The target is a TnsA endonuclease N-terminal domain-containing protein from Pseudoalteromonas.

Target sequence: MVIIRRKLKHSRVKNLYKFASQKNKATCLVESSLEFDACFHFEYSREIKTFEAQPLVFGYEFNGKVCGYTPDFLITHHKKPQKLIEVKPFSKIANPEFRARFAQKQLVAKEQIGIELILVTDKQIRVYPTLDNLKLLHRYSGFRFLTELQLSIIQLLN

Starting minibinder: SIREKLKKAVEKAYKKGKITKETYDKLIKALDDSDEENIVDEFFEMLGKLGFTLSESNALIKGLIQ

Folding the sequences together gives this model.
Amino acid sequence: MVIIRRKLKHSRVKNLYKFASQKNKATCLVESSLEFDACFHFEYSREIKTFEAQPLVFGYEFNGKVCGYTPDFLITHHKKPQKLIEVKPFSKIANPEFRARFAQKQLVAKEQIGIELILVTDKQIRVYPTLDNLKLLHRYSGFRFLTELQLSIIQLLN
Amino acid sequence: SIREKLKKAVEKAYKKGKITKETYDKLIKALDDSDEENIVDEFFEMLGKLGFTLSESNALIKGLIQ
């Protein structure tokens, strides 16, 4: 059946990482460990109201060709403009093609979408002991009766 | 899914009278026929073939996120 073949070509995306967000009141599905680690920062930032993975798509032009792009996150702040986030290993941002494409993505994001696109790397995400402390905080935030003392101790260690 | 988000954008544009039924049908067919890996690029390629500028294409998509 033709329908079966189409299904085998689509929607086989395996979400490798599931981040349970109390802030979003939902599970955030992400495709890399670096994106997963970023969620801990978004979840426990006092400035961030919500965050959404793969929030939208838009087109950009590169070498005379229109290309599609899906940002990794949309950040909604309490008191600041929204931000779109690209998450990328620092080792990959020096690539000239990446920089040229990202510049076009940033231009379109600002001029056509109206939301600033910024780059976040492992240099900002995998900062220790902060990331370990956020992971500890998250581990305990799922318990209904996590004590105020336990929360205070975790925050003091940051 | 991206496919469902793009379909909703196309439906919204049609209901608002921003695209013809012919354009709607072609875009929905393209979304149904595309592999998940290629769907975003193929969608913008189809819009180009239908005469949309980049700005018009992104305006159609922007309506979904607002």

All structures and binding outcomes here are computed predictions, and none has been measured in an experiment.

What's the likely effect of Glu36Tyr and Asn58Lys in the binder? Likely a large loss in binding. In the starting design, which serves as the parent, Glu36 on helix 3 only grazes target His10 and Ser11. Asn58, on binder helix 4, hydrogen-bonds to the target's Gly59 backbone and to its Gln112. The variant cannot be placed reliably on the target, so its contacts are unknown, and neither substitution can be blamed alone. Both are dropped.

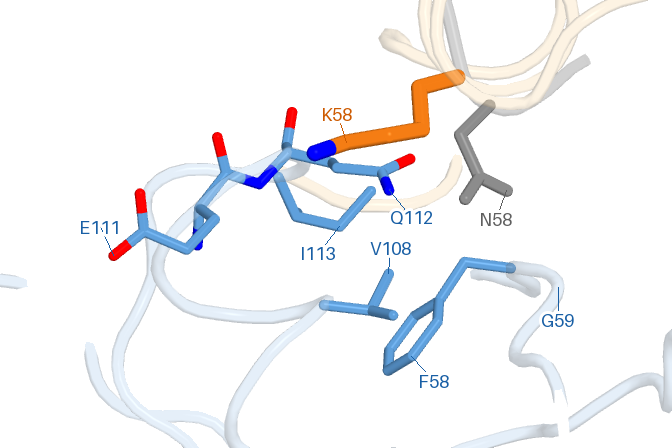
Asn58Lys laid onto the parent's pose near target Gly59, Gln112 and Ile113, with the old side chain gray, the new one orange and target residues blue. In every panel, a dashed line is a polar contact in that particular model; the text goes by what most predictions agree on, which may be fewer bonds.

Does Asn58Thr alone help, hurt or make no difference? It hurts predicted binding badly, and the parent stays. Again, no dependable bound arrangement emerges. Threonine is polar, but it branches close to the backbone and lacks asparagine's amide, so it probably cannot bridge target Gly59 and Gln112 in the same way.

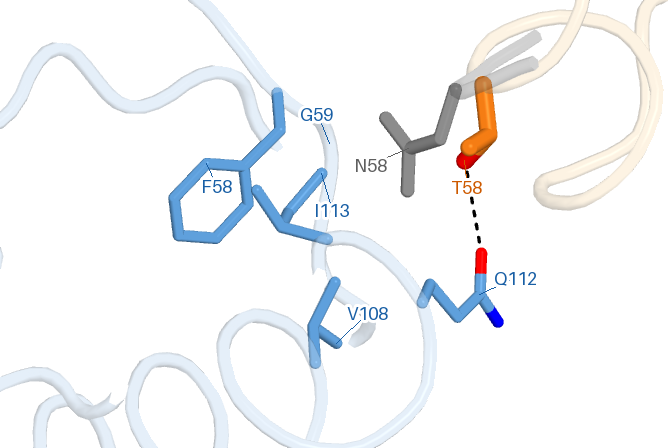
Asn58Thr beside target Phe58, Gly59, Gln112 and Ile113.

Does Val40Ala weaken or strengthen the binder's grip? It strengthens the predicted grip, and the variant becomes the parent. On binder helix 3, valine rests against target Val57 and Gly68, while alanine touches only Gly68. Elsewhere, binder Ile2 gains contact with target Gln54 and Thr70, and binder Glu37 forms a salt bridge with target Arg12. The smaller side chain may let the binder settle into a better position.

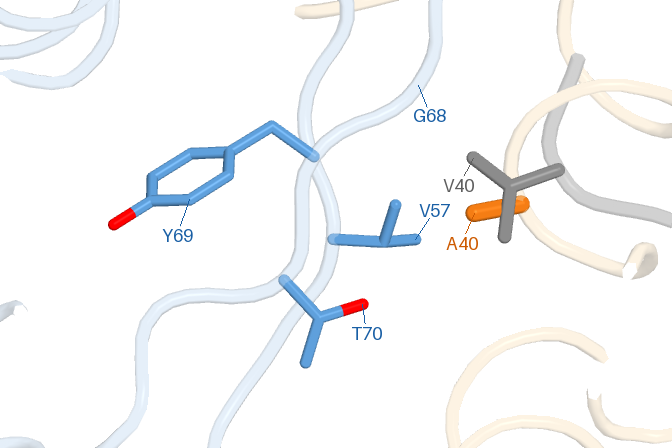
Val40Ala with target Val57, Gly68, Tyr69 and Thr70.

Do Lys5Ile and Ile61Val together favor or disfavor binding? They favor it in the prediction, and both carry forward. On binder helix 1, Lys5 forms a salt bridge with target Glu52 and touches target Pro55, whereas isoleucine lies against target Leu56. On helix 4, shortening binder residue 61 moves its contact from target Val57 to Phe58. Binder Ile2 also loses touch with target Gln54. A better match to this hydrophobic stretch may outweigh the lost salt bridge, though the credit cannot be divided.

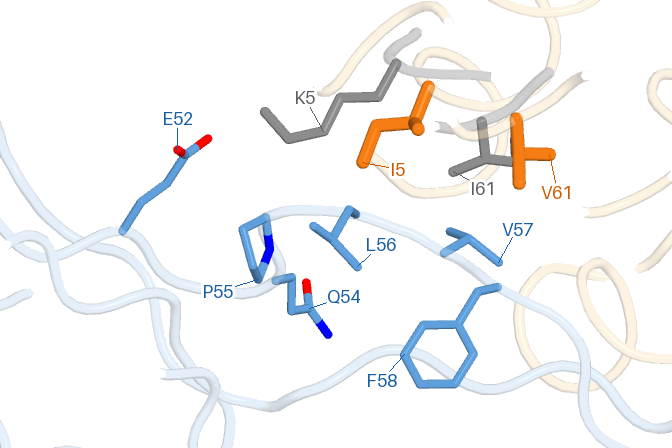
Lys5Ile and Ile61Val with target Glu52, Pro55, Leu56, Val57 and Phe58.

What should we expect from Ala40Ser with Leu54Phe? Likely a steep drop in binding, so neither is kept. Serine retains alanine's contact with target Gly68. On binder helix 4, Leu54 sits against target Gly59 and Tyr60, and phenylalanine extends that footprint to target Glu61, Val66, Val108 and Gln112. Meanwhile, binder Ile2 loses target Val57. More contact need not mean a better fit: the ring may crowd the site, or serine's hydroxyl may be costly to bury.

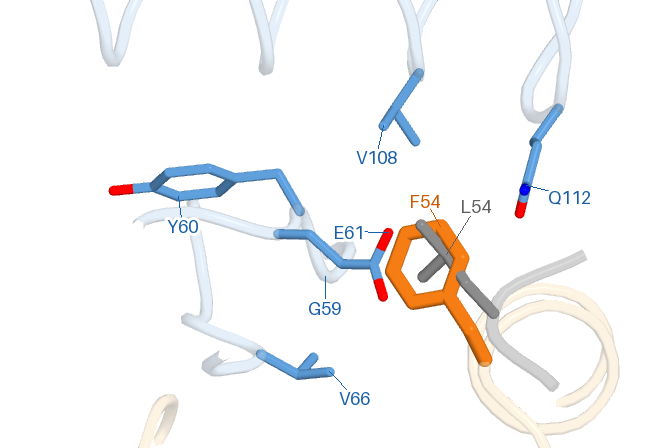
Leu54Phe among target Gly59, Tyr60, Glu61, Val66, Val108 and Gln112.

How do Ser55Lys and Ile65Leu rate: helpful, harmful or neutral? They are predicted to help, giving a new parent. Both sit on binder helix 4, and their own contacts hardly change: residue 55 still skims target Gln112, and residue 65 still leans on target Leu56. Around them, binder Ile5 gains target Gln54, binder Val61 gains target Val57, and binder Lys62 hydrogen-bonds to the target's Ile113 backbone, while binder Ile2 loses target Val57. This suggests a subtle reseating, which either substitution could cause.

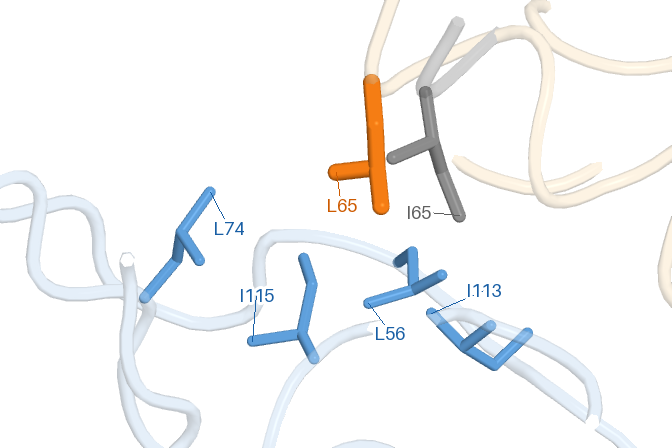
Ile65Leu near target Leu56, Leu74, Ile113 and Ile115.

Would Asn58Leu loosen or tighten the hold on the target? It greatly loosens the predicted hold and is discarded. The parent's Asn58 hydrogen-bonds to target Gly59 and Gln112 and also rests on target Ile113. With leucine, the binder has no trustworthy placement. Leucine is roughly asparagine's shape, but its side chain cannot hydrogen-bond, which points to the amide as the important feature.

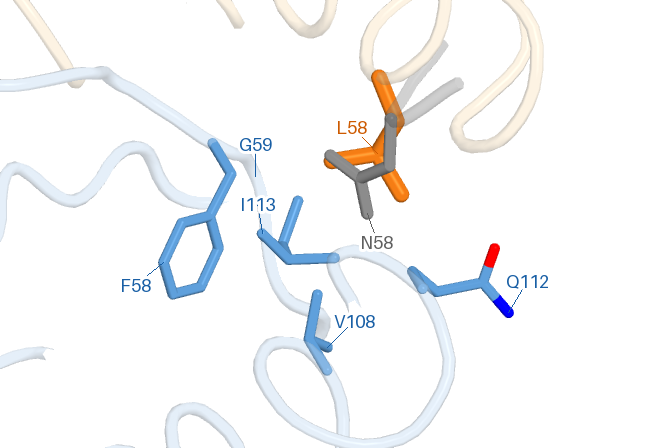
Asn58Leu with target Gly59, Val108, Gln112 and Ile113.

Is Ile5Ala favorable or unfavorable for binding? It is predicted to be strongly unfavorable, so isoleucine stays. Binder Ile5 covers target Gln54, Leu56 and Val57, while alanine makes no lasting contact. Binder Val61 also loses target Val57, although binder Ile2 picks up target Thr70. A methyl group is probably too small to fill this part of the interface.

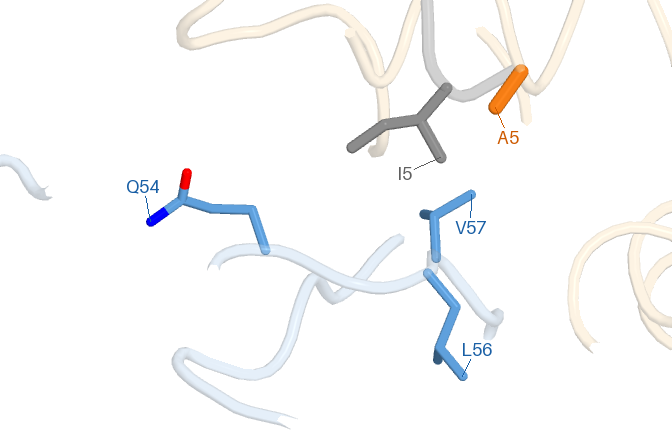
Ile5Ala opposite target Gln54, Leu56 and Val57.

What's the likely effect of Lys55Tyr? Likely no real change in binding, and the parent keeps lysine. Tyrosine settles against target Gln112, which lysine only brushes. The added contact brings no evident benefit, suggesting that binder position 55 lies at a tolerant edge of the interface.

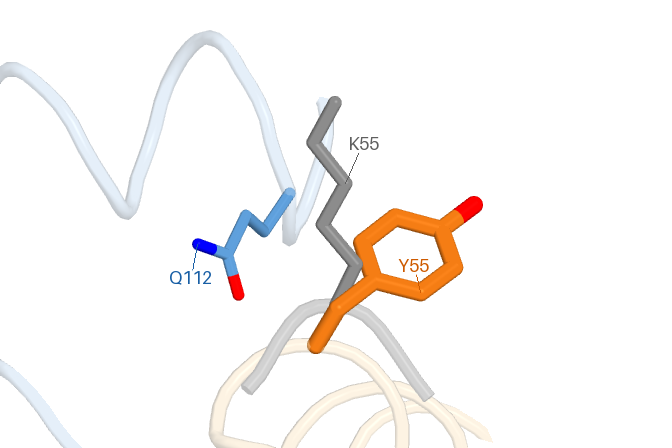
Lys55Tyr next to target Gln112.

Does Phe44His help, hurt or leave things as they are? It hurts modelled binding severely and is set aside. From binder helix 3, Phe44 spreads across target Val57, Phe58, Gly59, Val66 and Gly68. Histidine keeps these contacts except for Gly68 and adds a hydrogen bond to the target's Gly59 backbone. That bond apparently cannot repay the cost of putting a smaller, more polar ring on a largely nonpolar surface.

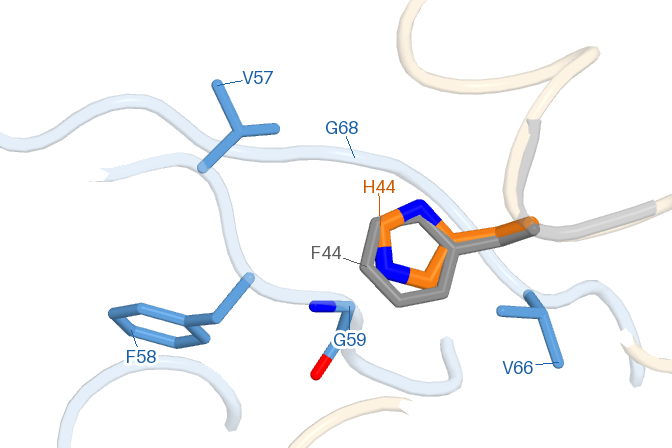
Phe44His against target Val57, Phe58, Gly59, Val66 and Gly68.

Does Ile5Leu weaken or strengthen the grip? Neither: the predicted grip is essentially unchanged, and the parent stands. Isoleucine nestles against target Gln54, Leu56 and Val57, while leucine only lightly meets target Gln54, Pro55 and Leu56. These looser contacts don't explain the tie. Set beside the alanine result, it suggests that hydrophobic bulk matters more here than exact shape.

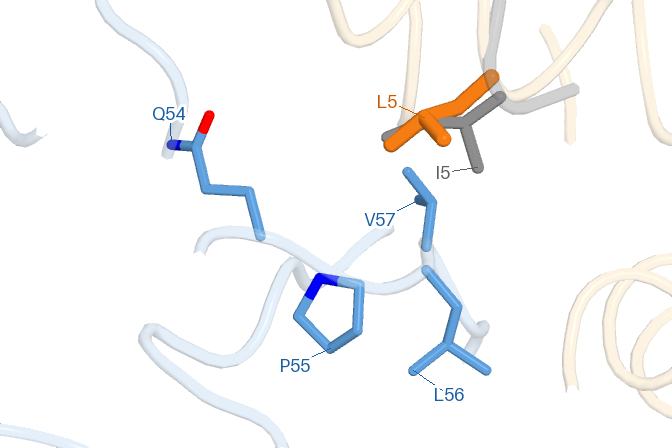
Ile5Leu alongside target Gln54, Pro55, Leu56 and Val57.

Does Val61Tyr favor or disfavor binding? It heavily disfavors computed binding, so valine is retained. Valine touches target Val57 and Phe58, but tyrosine keeps only Val57. Binder Ile5 also loses target Val57, and target Ile113 loses its contact with binder Asn58 and its backbone hydrogen bond to binder Lys62. The large ring plausibly pushes helix 4 out of position.

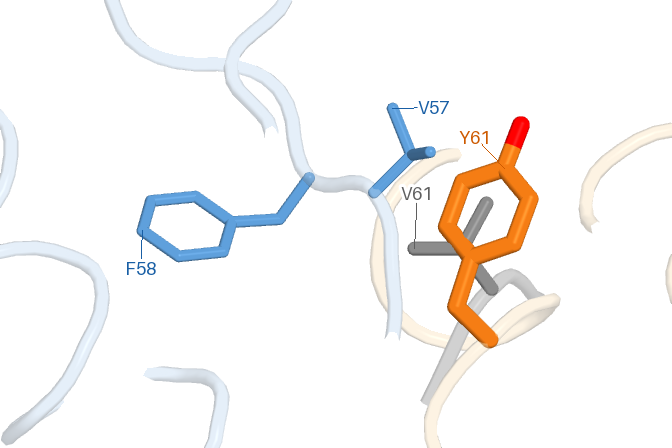
Val61Tyr beside target Val57 and Phe58.

What are Leu54Glu and Leu64Val likely to do together? They likely cause a large loss in binding, and neither carries forward. Binder Leu54 lies on target Gly59 and Tyr60. Glutamate keeps the Tyr60 contact and hydrogen-bonds to the target's Gln112 and Glu61 backbone, but brings its negative charge close to that of Glu61. Farther along helix 4, binder Leu64 grazes target Pro55, while valine makes no persistent contact.

The neighbors shift too. Binder Ile5 loses target Gln54 and Leu56, binder Asn58 trades packing against target Ile113 for Gly59, and binder Lys62 gains a hydrogen bond to the target's Gln112 backbone. Charge repulsion is a reasonable suspect, but Leu64Val may contribute.

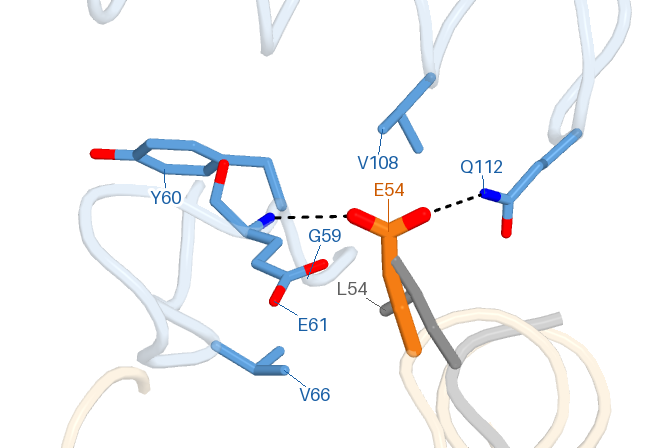
Leu54Glu with target Gly59, Tyr60, Glu61 and Gln112.

Is Phe44Trp plus Val61Ile helpful, harmful or neutral? It is very harmful to predicted binding, and the parent is unchanged. Tryptophan still covers target Val57, Phe58, Gly59 and Val66 but loses Gly68. Isoleucine gives up valine's contact with target Phe58 and scarcely meets Val57. Binder Ile5 loses target Gln54 and Val57, while binder Ile2 gains target Thr70. Both substitutions add bulk near the same target residues, so either could spoil a close fit.

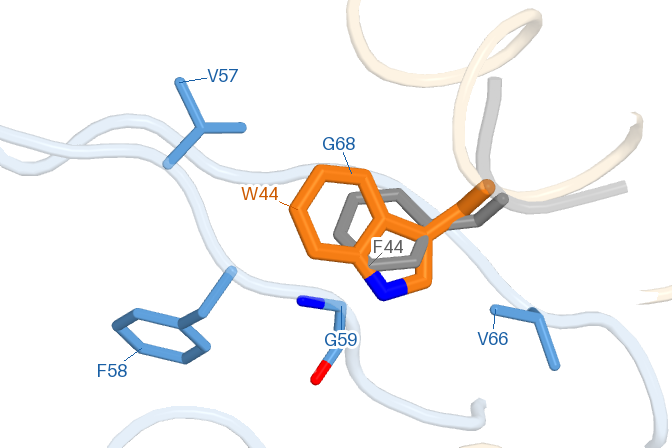
Phe44Trp with target Val57, Phe58, Gly59, Val66 and Gly68.

Would Lys62Glu make the hold weaker or stronger? Weaker, according to the prediction, so lysine remains. At this spot on binder helix 4, both residues touch target Ile113, but only lysine hydrogen-bonds to its backbone. Binder Asn58 also shifts its packing from target Ile113 to Phe58, and binder Ile5 loses target Gln54. Lysine's side chain can donate a hydrogen bond to a backbone carbonyl and charged glutamate's cannot, which may explain the decline.

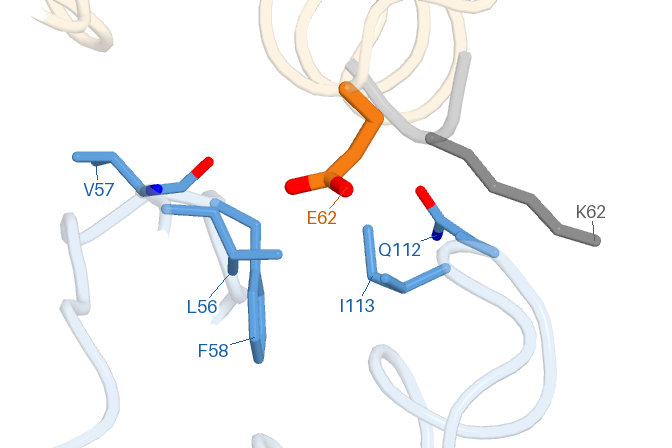
Lys62Glu near target Phe58, Gln112 and Ile113.

Does Leu47Met work for or against binding? It works in favor of predicted binding and joins the parent. Neither leucine nor methionine at this position on binder helix 3 makes sustained contact with the target, so the contacts don't explain the gain. Flexible methionine might adjust the binder's internal packing, but that is conjecture.

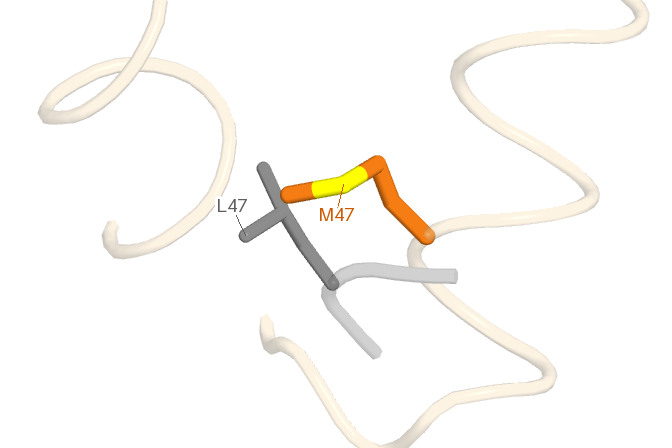
Leu47Met, with no target residue close enough to be drawn.

What's the likely effect of Leu6Ile with Asn58Tyr? Likely a major loss in binding, and both are rejected. In the parent, Leu6 on helix 1 rests on target Val57, while Asn58 hydrogen-bonds to target Gly59 and Gln112 and touches target Ile113. The variant yields no reliable complex to inspect. Losing the amide would fit the other results at binder position 58, though the role of Leu6Ile is unresolved.

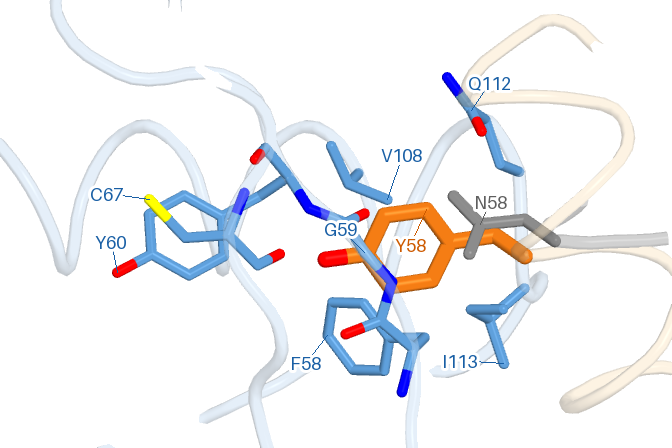
Asn58Tyr laid onto the parent's pose near target Phe58, Gly59, Tyr60, Gln112 and Ile113.

The best design overall carries Lys5Ile, Val40Ala, Leu47Met, Ser55Lys, Ile61Val and Ile65Leu. Its interface is modelled with confidence, and it is predicted to bind far better than the starting minibinder.

Final sequence: SIREILKKAVEKAYKKGKITKETYDKLIKALDDSDEENIADEFFEMMGKLGFTLKESNALVKGLLQ

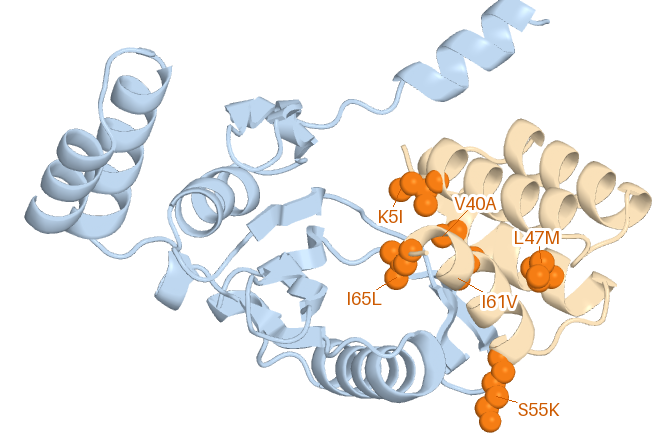
The whole final complex, with the target pale blue, the binder pale orange and side chains that differ from the start shown as orange spheres.

So what does this target want? The predictions favor a close hydrophobic fit along target Leu56, Val57, Phe58, Gly59 and Tyr60. On the binder, that means phenylalanine at 44 and a sizeable aliphatic residue, isoleucine or leucine, at 5. The best design completes this surface with a compact Val61 and leucines at 6, 54 and 65. Alanine is favored over valine at binder position 40, facing target Gly68, and methionine over leucine at 47, while 55 accepts lysine or tyrosine.

The predictions also favor well-placed polar contacts, above all from binder Asn58 to the target's Gly59 backbone and Gln112. Every variant that replaces this asparagine fares far worse. Binder Lys62 adds a hydrogen bond to the target's Ile113 backbone. The best design also links binder Asp41 to the target's Gly68 backbone and binder Glu37 to target Arg12, though neither pairing is tested directly.

The binder changes that the predictions advise against are alanine at 5, histidine at 44, tyrosine at 61 and glutamate at 62. Phenylalanine or glutamate at 54 and tryptophan at 44 also look risky, though each appears only alongside another substitution. An extra contact or hydrogen bond is not expected to pay if it disturbs the fit around it.